# Fitting an antibody to a helical face of FliJ

The antibody Fv in this example covers a helical surface of the flagellar protein FliJ from Oceanobacillus, where small hydrophobic patches lie among acidic and basic side chains.

Target sequence: MNKVEALNKQISQIQEEQLAISKSFTEIDNEENELVEIMKRNRRLFDQLKYSWHKDRELSETFDNNKNELDHYTSKISEIIYQKRVELLKKKKTLHLSEEDLMYQRRLLHMEGK

Starting design: VH: QVQLQESGAEVMKPGASVKISCKATGYTFTSYEMEWMKQRPGGGLEYIGEIDPSSGNAYYNEKFKGKATFTADTSSNTAYMQLSSLTSEDSAVYYCARSKNYADYWGQGTTLTVSS VL: DIELTQSPATLSVTPGDSVSLSCRASQSVWSFLHWYQQKSHEPPRLLIKYALKLESGIPSRFSGSGSGTDFTLSINSVETEDFGMYFCGQVKSDYMTFGGGTKLEIK

Computed backbone of the complex, before any changes:
Amino acid sequence: MNKVEALNKQISQIQEEQLAISKSFTEIDNEENELVEIMKRNRRLFDQLKYSWHKDRELSETFDNNKNELDHYTSKISEIIYQKRVELLKKKKTLHLSEEDLMYQRRLLHMEGK
Amino acid sequence: QVQLQESGAEVMKPGASVKISCKATGYTFTSYEMEWMKQRPGGGLEYIGEIDPSSGNAYYNEKFKGKATFTADTSSNTAYMQLSSLTSEDSAVYYCARSKNYADYWGQGTTLTVSS
Amino acid sequence: DIELTQSPATLSVTPGDSVSLSCRASQSVWSFLHWYQQKSHEPPRLLIKYALKLESGIPSRFSGSGSGTDFTLSINSVETEDFGMYFCGQVKSDYMTFGGGTKLEIK
């Protein structure tokens, strides 16, 4: 395998990894959208319950406490998703820099061969 | 291509009602919520509320309950907002926006002027 | 209600400069913050969703960072088409709220 063919193979492997990263972003996007939908639905439900039962102070306080507990768990899940996205952004940047370096080396070989 | 076309500018008297339309094309109308926003002359944006066209369920910012009413017509892919008992404080540009947890496409805006 | 405070109110720059716009929330909105651009006589345009994610079709010179209460929109090498208003908006609460905006103008 000549040097240009070896570089082309390495570039192709990087591009396959870039595609896998793109799919991972799509999965994280779907997870985040589902979390937001669940959060929004549950918060609206608690607000409706609090409005319907506002005359019962103890029950209204219970709904507020449950809403705060839900916010706590949602915050934990949101942080996990955020950290996954940060890690994928770092991976994406590393792959991009590697691809640029390999493409630069290939350009140098083409200039030397001509 | 997603497009939201709002009805034209309106000049109204205090105490009247107005109905603003938002016709959706280029996507499945019932797959997204339709949000409504108000922008005053100072540039401030306010969320009025949203409607799920598939169920007809609407959710309103408390400030706009009794002021705004949302409907949606799935046969014409059109969402509507009615504003009642108009005052000069209702003078603004009103936007519809398609949303699935974020408003990605916005209508061109409807300018409402309420003056005596 | 969650208040969003944007600073500065106005930012005067020359094309080619790099800038950062700040959005601060009165309480944590986690990562549930979006950035919008609005040019004169146009509707807002979504730029960044969930603090970090660049919307499709938005130039890579735009980027977002932050979580909790402090958020930043960065523009690397401002271009002439970038001048206009920039808003942040939070979606953690049921009542979406927007910042007052930062005007990006030519120096």

All structures and binding changes here are computed predictions, not laboratory measurements. Binder residues are marked HC (heavy chain) or LC (light chain), and unmarked residues belong to the target. Numbering is sequential along each chain. Each step modifies the reference, the best design so far.

## Step 1: HC Y102N

HC Y102, in CDR-H3, only grazes N33. The model predicts that asparagine leaves the interface intact. The new side chain has no steady contact, suggesting that the ring contributes little. The reference stays.

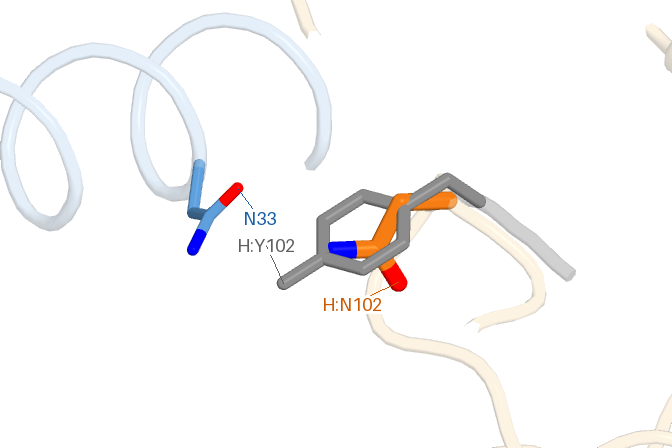
HC Y102N near target N33, with the old side chain gray, the new one orange and the target blue. The close-ups each come from a single predicted structure, whose polar contacts are dashed; some don't hold up in repeat predictions, and the text doesn't count them.

## Step 2: HC K100S

HC K100, also in CDR-H3, brushes E37. With serine, predicted binding comes out weaker than for the reference, and the swap is dropped. The model cannot place this variant reliably. Lysine's charge may matter near the acidic E37, although its slight contact does not explain the loss.

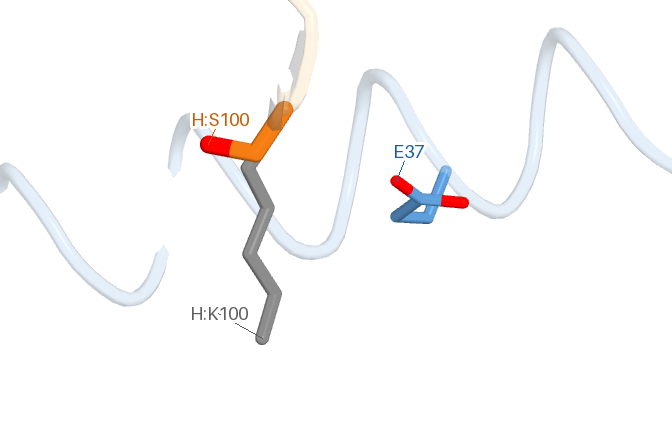
HC K100S beside target E37.

## Step 3: HC E33Y, LC D94E and LC M96Y

HC E33, in CDR-H1, forms a salt bridge with K40. In CDR-L3, LC D94 lies near the like-charged D47, and LC M96 has no steady partner. These swaps are expected to lower affinity and are discarded. No dependable binding arrangement emerges, so the cause remains open.

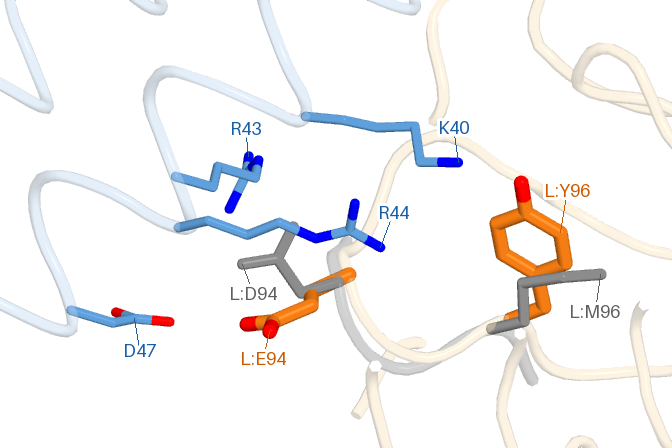
LC D94E and LC M96Y with target K40, R43, R44 and D47.

## Step 4: LC W30A, LC S31P and LC D94T

In CDR-L1, LC W30 rests against M39, D71, T74 and S75, hydrogen bonding to the last, while LC S31 skims S78 and Y82. LC D94 neighbors D47. The model predicts a weaker interface, so the reference stands. The new contacts are uncertain, but removing a large ring and stiffening the adjacent backbone could unsettle the loop.

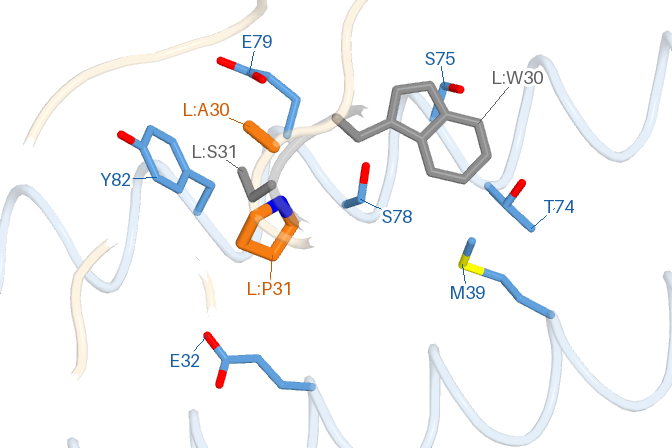
LC W30A and LC S31P with target M39, T74, S75, S78 and Y82.

## Step 5: LC W30L, LC K53S and LC S93D

LC W30 covers the patch around S75, and LC S93 grazes R43. LC K53, in CDR-L2, pairs with D29 but also presses against the positive R85. With these swaps, predicted binding comes out far stronger, and this design becomes the reference.

LC L30 fits against S75 and S78, LC S53 hydrogen bonds to D29 and R85, and LC D93 makes a backbone hydrogen bond to R43. Framework residue LC K49 takes over the D29 salt bridge. Relief of repulsion at R85 plausibly helps, though no swap is isolated.

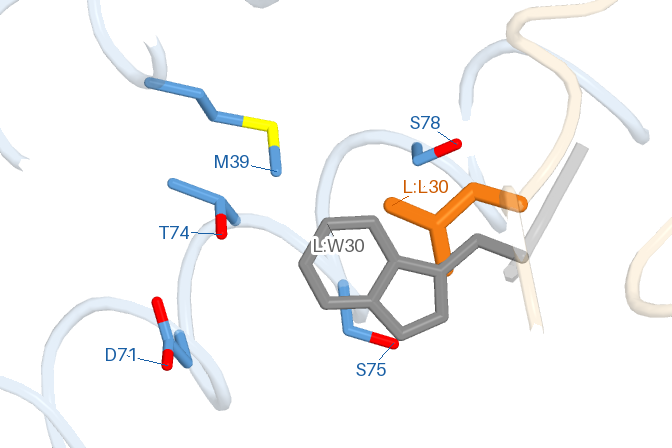
LC W30L with target M39, D71, T74, S75 and S78.

## Step 6: LC F32Y and LC S53D

LC F32, in CDR-L1, lies against E32, L35, V36 and M39, while LC S53 links D29 and R85. The pair is expected to lower affinity sharply and is not kept. The tyrosine hydrogen bonds to E32 and S78 but leaves L35. The aspartate pairs with R85 but approaches D29. Repulsion and the cost of burying a hydroxyl may outweigh the new bonds.

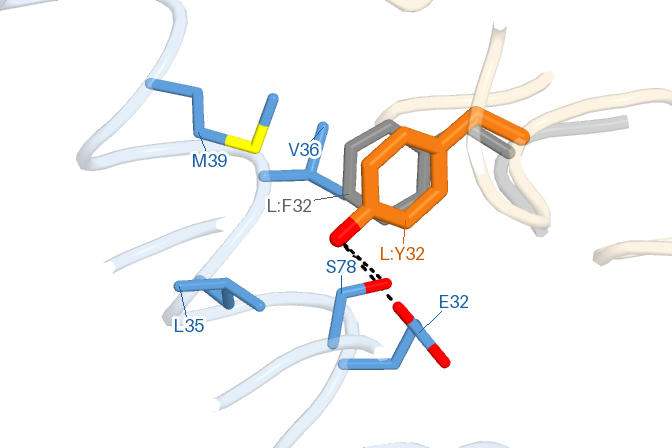
LC F32Y with target E32, L35, V36, M39 and S78.

## Step 7: HC Y102D, LC L52P and LC D93N

HC Y102 brushes N33, LC L52 nestles against Y82, R85 and L89, and LC D93 bonds to R43. The model predicts a much weaker interface, and the reference holds. Proline loses R85, asparagine loses the R43 bond, and HC D102 finds no steady partner. Nearby LC Y50 also leaves N33, so proline may distort CDR-L2.

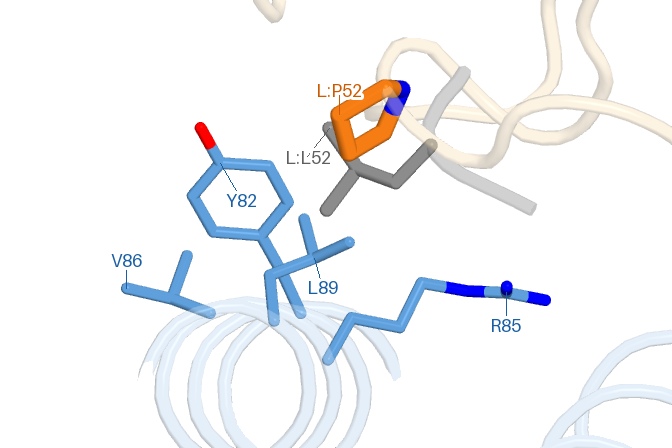
LC L52P with target Y82, R85, V86 and L89.

## Step 8: HC E50T and LC L30Y

HC E50, in CDR-H2, forms salt bridges with K40 and R44, while LC L30 touches S75 and S78. With both swaps, modelled binding comes out weaker, and neither is kept. The tyrosine adds contacts with T74 and the D71 backbone, but threonine loses both bridges. Removing that acid from a basic patch is a likely cost.

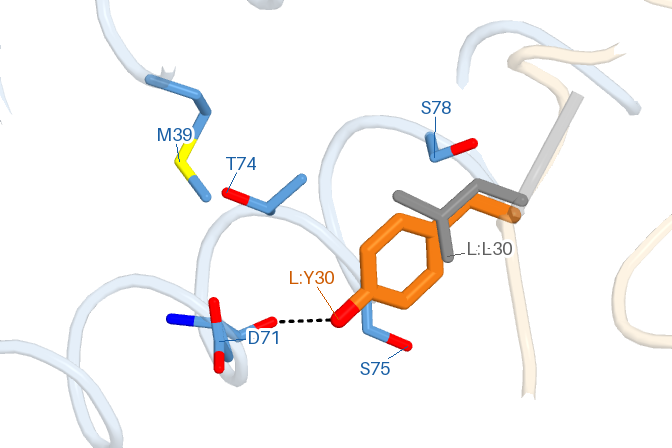
LC L30Y with target D71, T74, S75 and S78.

## Step 9: HC E33Q and LC L30A

HC E33 pairs with K40, and LC L30 rests on S75 and S78. These swaps are expected to lower affinity, leaving the reference unchanged. Glutamine makes no steady contact and alanine scarcely reaches S78. Either uncompensated loss could be responsible.

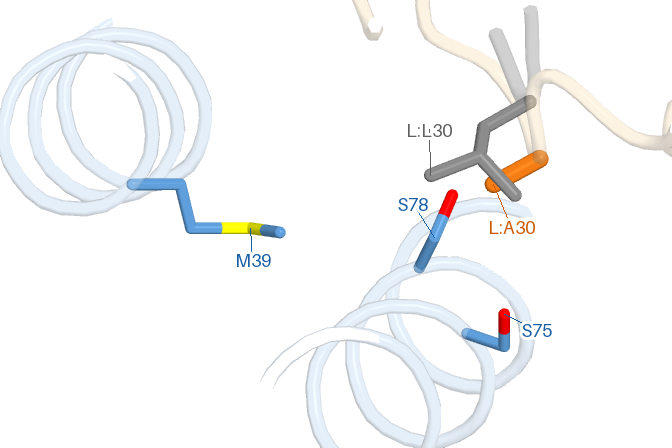
LC L30A with target M39, S75 and S78.

## Step 10: LC F32M, LC Y50L and LC D93T

LC F32 covers the patch around V36. LC Y50 touches E32, N33, V36 and R85, and LC D93 bonds to R43. The model predicts an about equally strong interface, so the reference stays. Methionine preserves the hydrophobic contacts and threonine the backbone bond. Leucine covers less surface, a loss perhaps offset by new contacts elsewhere with Y82 and R44.

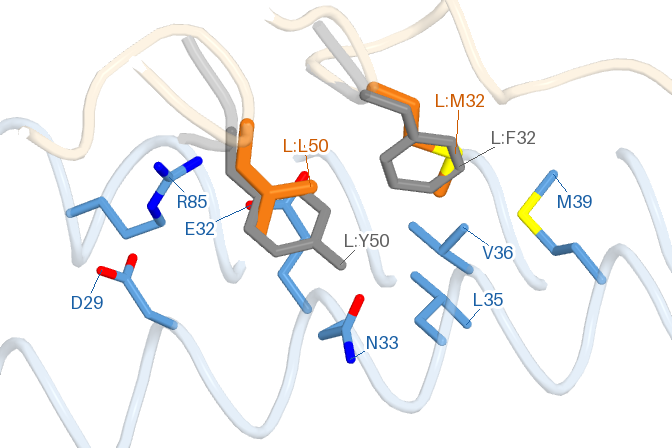
LC F32M and LC Y50L with target E32, N33, L35, V36, M39 and R85.

## Step 11: LC L30P and LC F32V

LC L30 meets S75 and S78, while LC F32 meets E32, L35, V36 and M39. With these swaps, predicted binding comes out far weaker, and both are dropped. Each new residue only skims the target, probably because it is too short to fill the space.

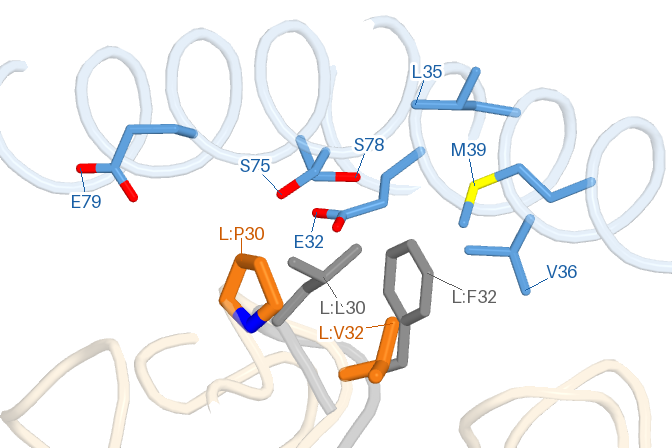
LC L30P and LC F32V with target E32, V36, M39, S75 and S78.

## Step 12: HC K100L and LC L52V

HC K100 grazes N33 and E37, and LC L52 sits against Y82, R85 and L89. The pair is expected to lower affinity greatly and is discarded. As in step 2, the model cannot place the binder reliably. This points to the lysine, although the shorter valine may contribute.

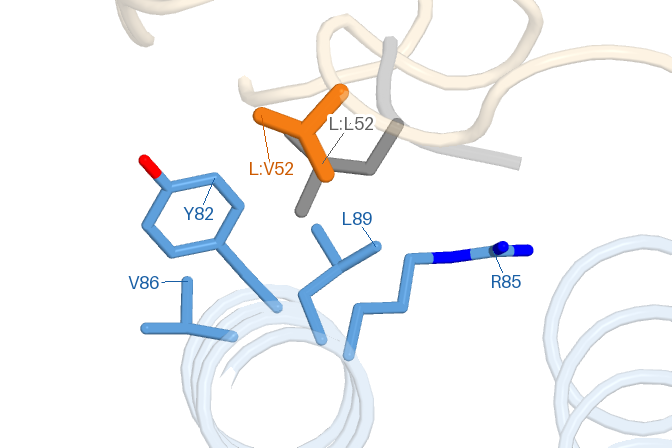
LC L52V with target Y82, R85, V86 and L89.

## Step 13: LC F32L

The LC F32 ring contacts E32, L35, V36 and M39. The model predicts that leucine strengthens the interface, making this the reference. Leucine retains E32, V36 and M39, while HC E50 loses its bridge to R44. The contacts do not explain the gain, but leucine's shape may suit the patch while keeping the reach that valine lacks.

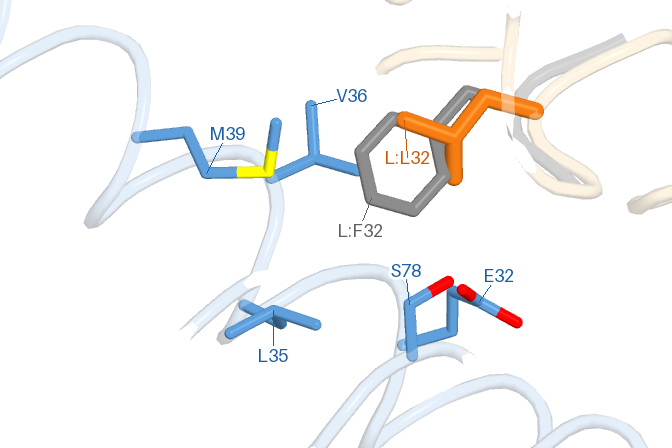
LC F32L with target E32, L35, V36 and M39.

## Step 14: HC E33D, HC Y102N and LC S53K

HC E33 pairs with K40 near the like-charged E37, HC Y102 brushes N33, and LC S53 bonds to D29 and R85. With these swaps, computed binding comes out weaker, and the reference remains. Aspartate loses K40 yet stays near E37, while lysine trades its position's hydrogen bonds for contact with F25. These seem likelier causes than HC Y102N, which is neutral in step 1.

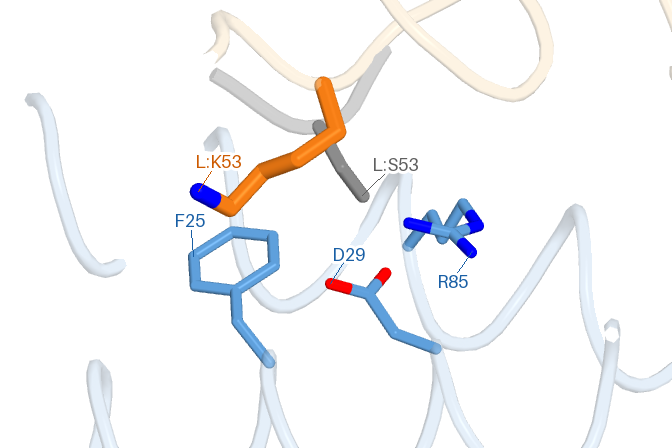
LC S53K with target F25, D29 and R85.

## Step 15: LC L32Q and LC Y50D

LC L32 touches E32, V36 and M39, and LC Y50 lies across E32, N33 and R85. These swaps are expected to lower affinity sharply and are not kept. Glutamine hydrogen bonds to E32. Aspartate pairs with R85 but sits close to D29 and E32, suggesting repulsion like that in step 6.

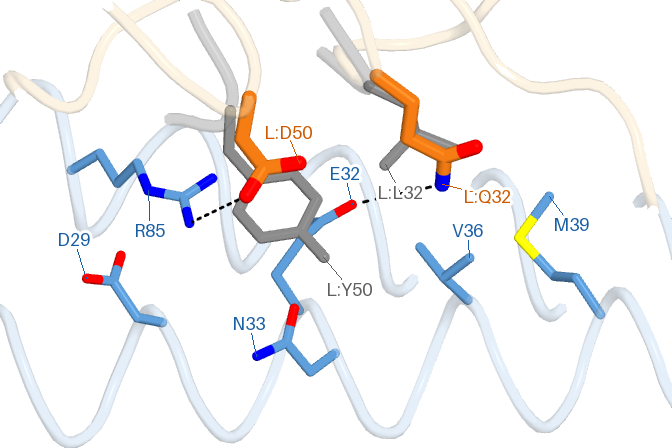
LC L32Q and LC Y50D with target D29, E32, V36, M39 and R85.

## Step 16: HC E33Y and LC Y50W

HC E33 bridges to K40 beside E37, and LC Y50 contacts E32 and R85 and hydrogen bonds to N33. The model predicts a stronger interface, and both swaps enter the reference.

HC Y33 gives up the salt bridge but rests against E37 and hydrogen bonds to it. LC W50 spans E32, N33, V36 and R85. Reduced repulsion and broader packing may both help. HC E33Y also appears in step 3, so that loss may reflect its companions or the earlier background.

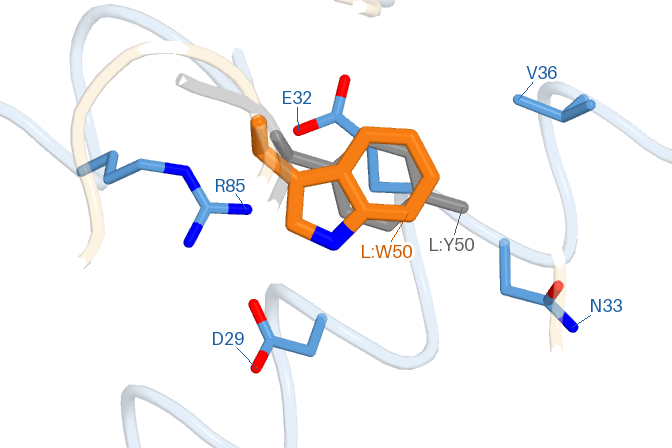
LC Y50W with target E32, N33, V36 and R85.

## What this surface wants from a binder

The best design carries HC E33Y and LC W30L, LC F32L, LC Y50W, LC K53S and LC S93D. Its interface is modelled with confidence, and its predicted binding is far stronger than at the start.

Final design: VH: QVQLQESGAEVMKPGASVKISCKATGYTFTSYYMEWMKQRPGGGLEYIGEIDPSSGNAYYNEKFKGKATFTADTSSNTAYMQLSSLTSEDSAVYYCARSKNYADYWGQGTTLTVSS VL: DIELTQSPATLSVTPGDSVSLSCRASQSVLSLLHWYQQKSHEPPRLLIKWALSLESGIPSRFSGSGSGTDFTLSINSVETEDFGMYFCGQVKDDYMTFGGGTKLEIK

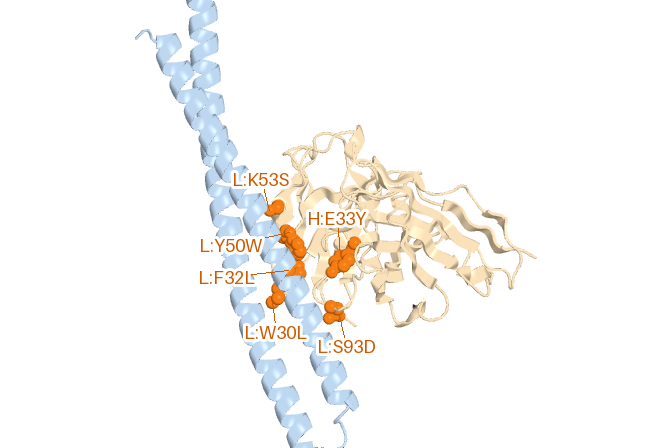
The final complex, with the target pale blue, the binder pale orange and the changed side chains as orange spheres.

The predictions favor hydrophobic packing from the light chain: leucine at LC 30 against S75 and S78, at LC 32 against V36 and M39, and at LC 52 against Y82, R85 and L89, with a broad aromatic ring at LC 50. Among the retained swaps, only LC F32L is tested alone.

Around this core, they favor matched polar partners. Neutral LC S53 bonds to R85, HC Y33 to E37, and HC N101 to N33, E37 and K40. HC E50 pairs with K40, LC K49 with D29, and LC D93 and LC D94 with R43. Lysine is preferred at HC 100 despite its sparse contacts.

Judging mostly from combined swaps, the predictions disfavor short side chains or proline at the leucine positions, and acids at LC 50 or LC 53, where reaching R85 also means approaching the target's own negative charges.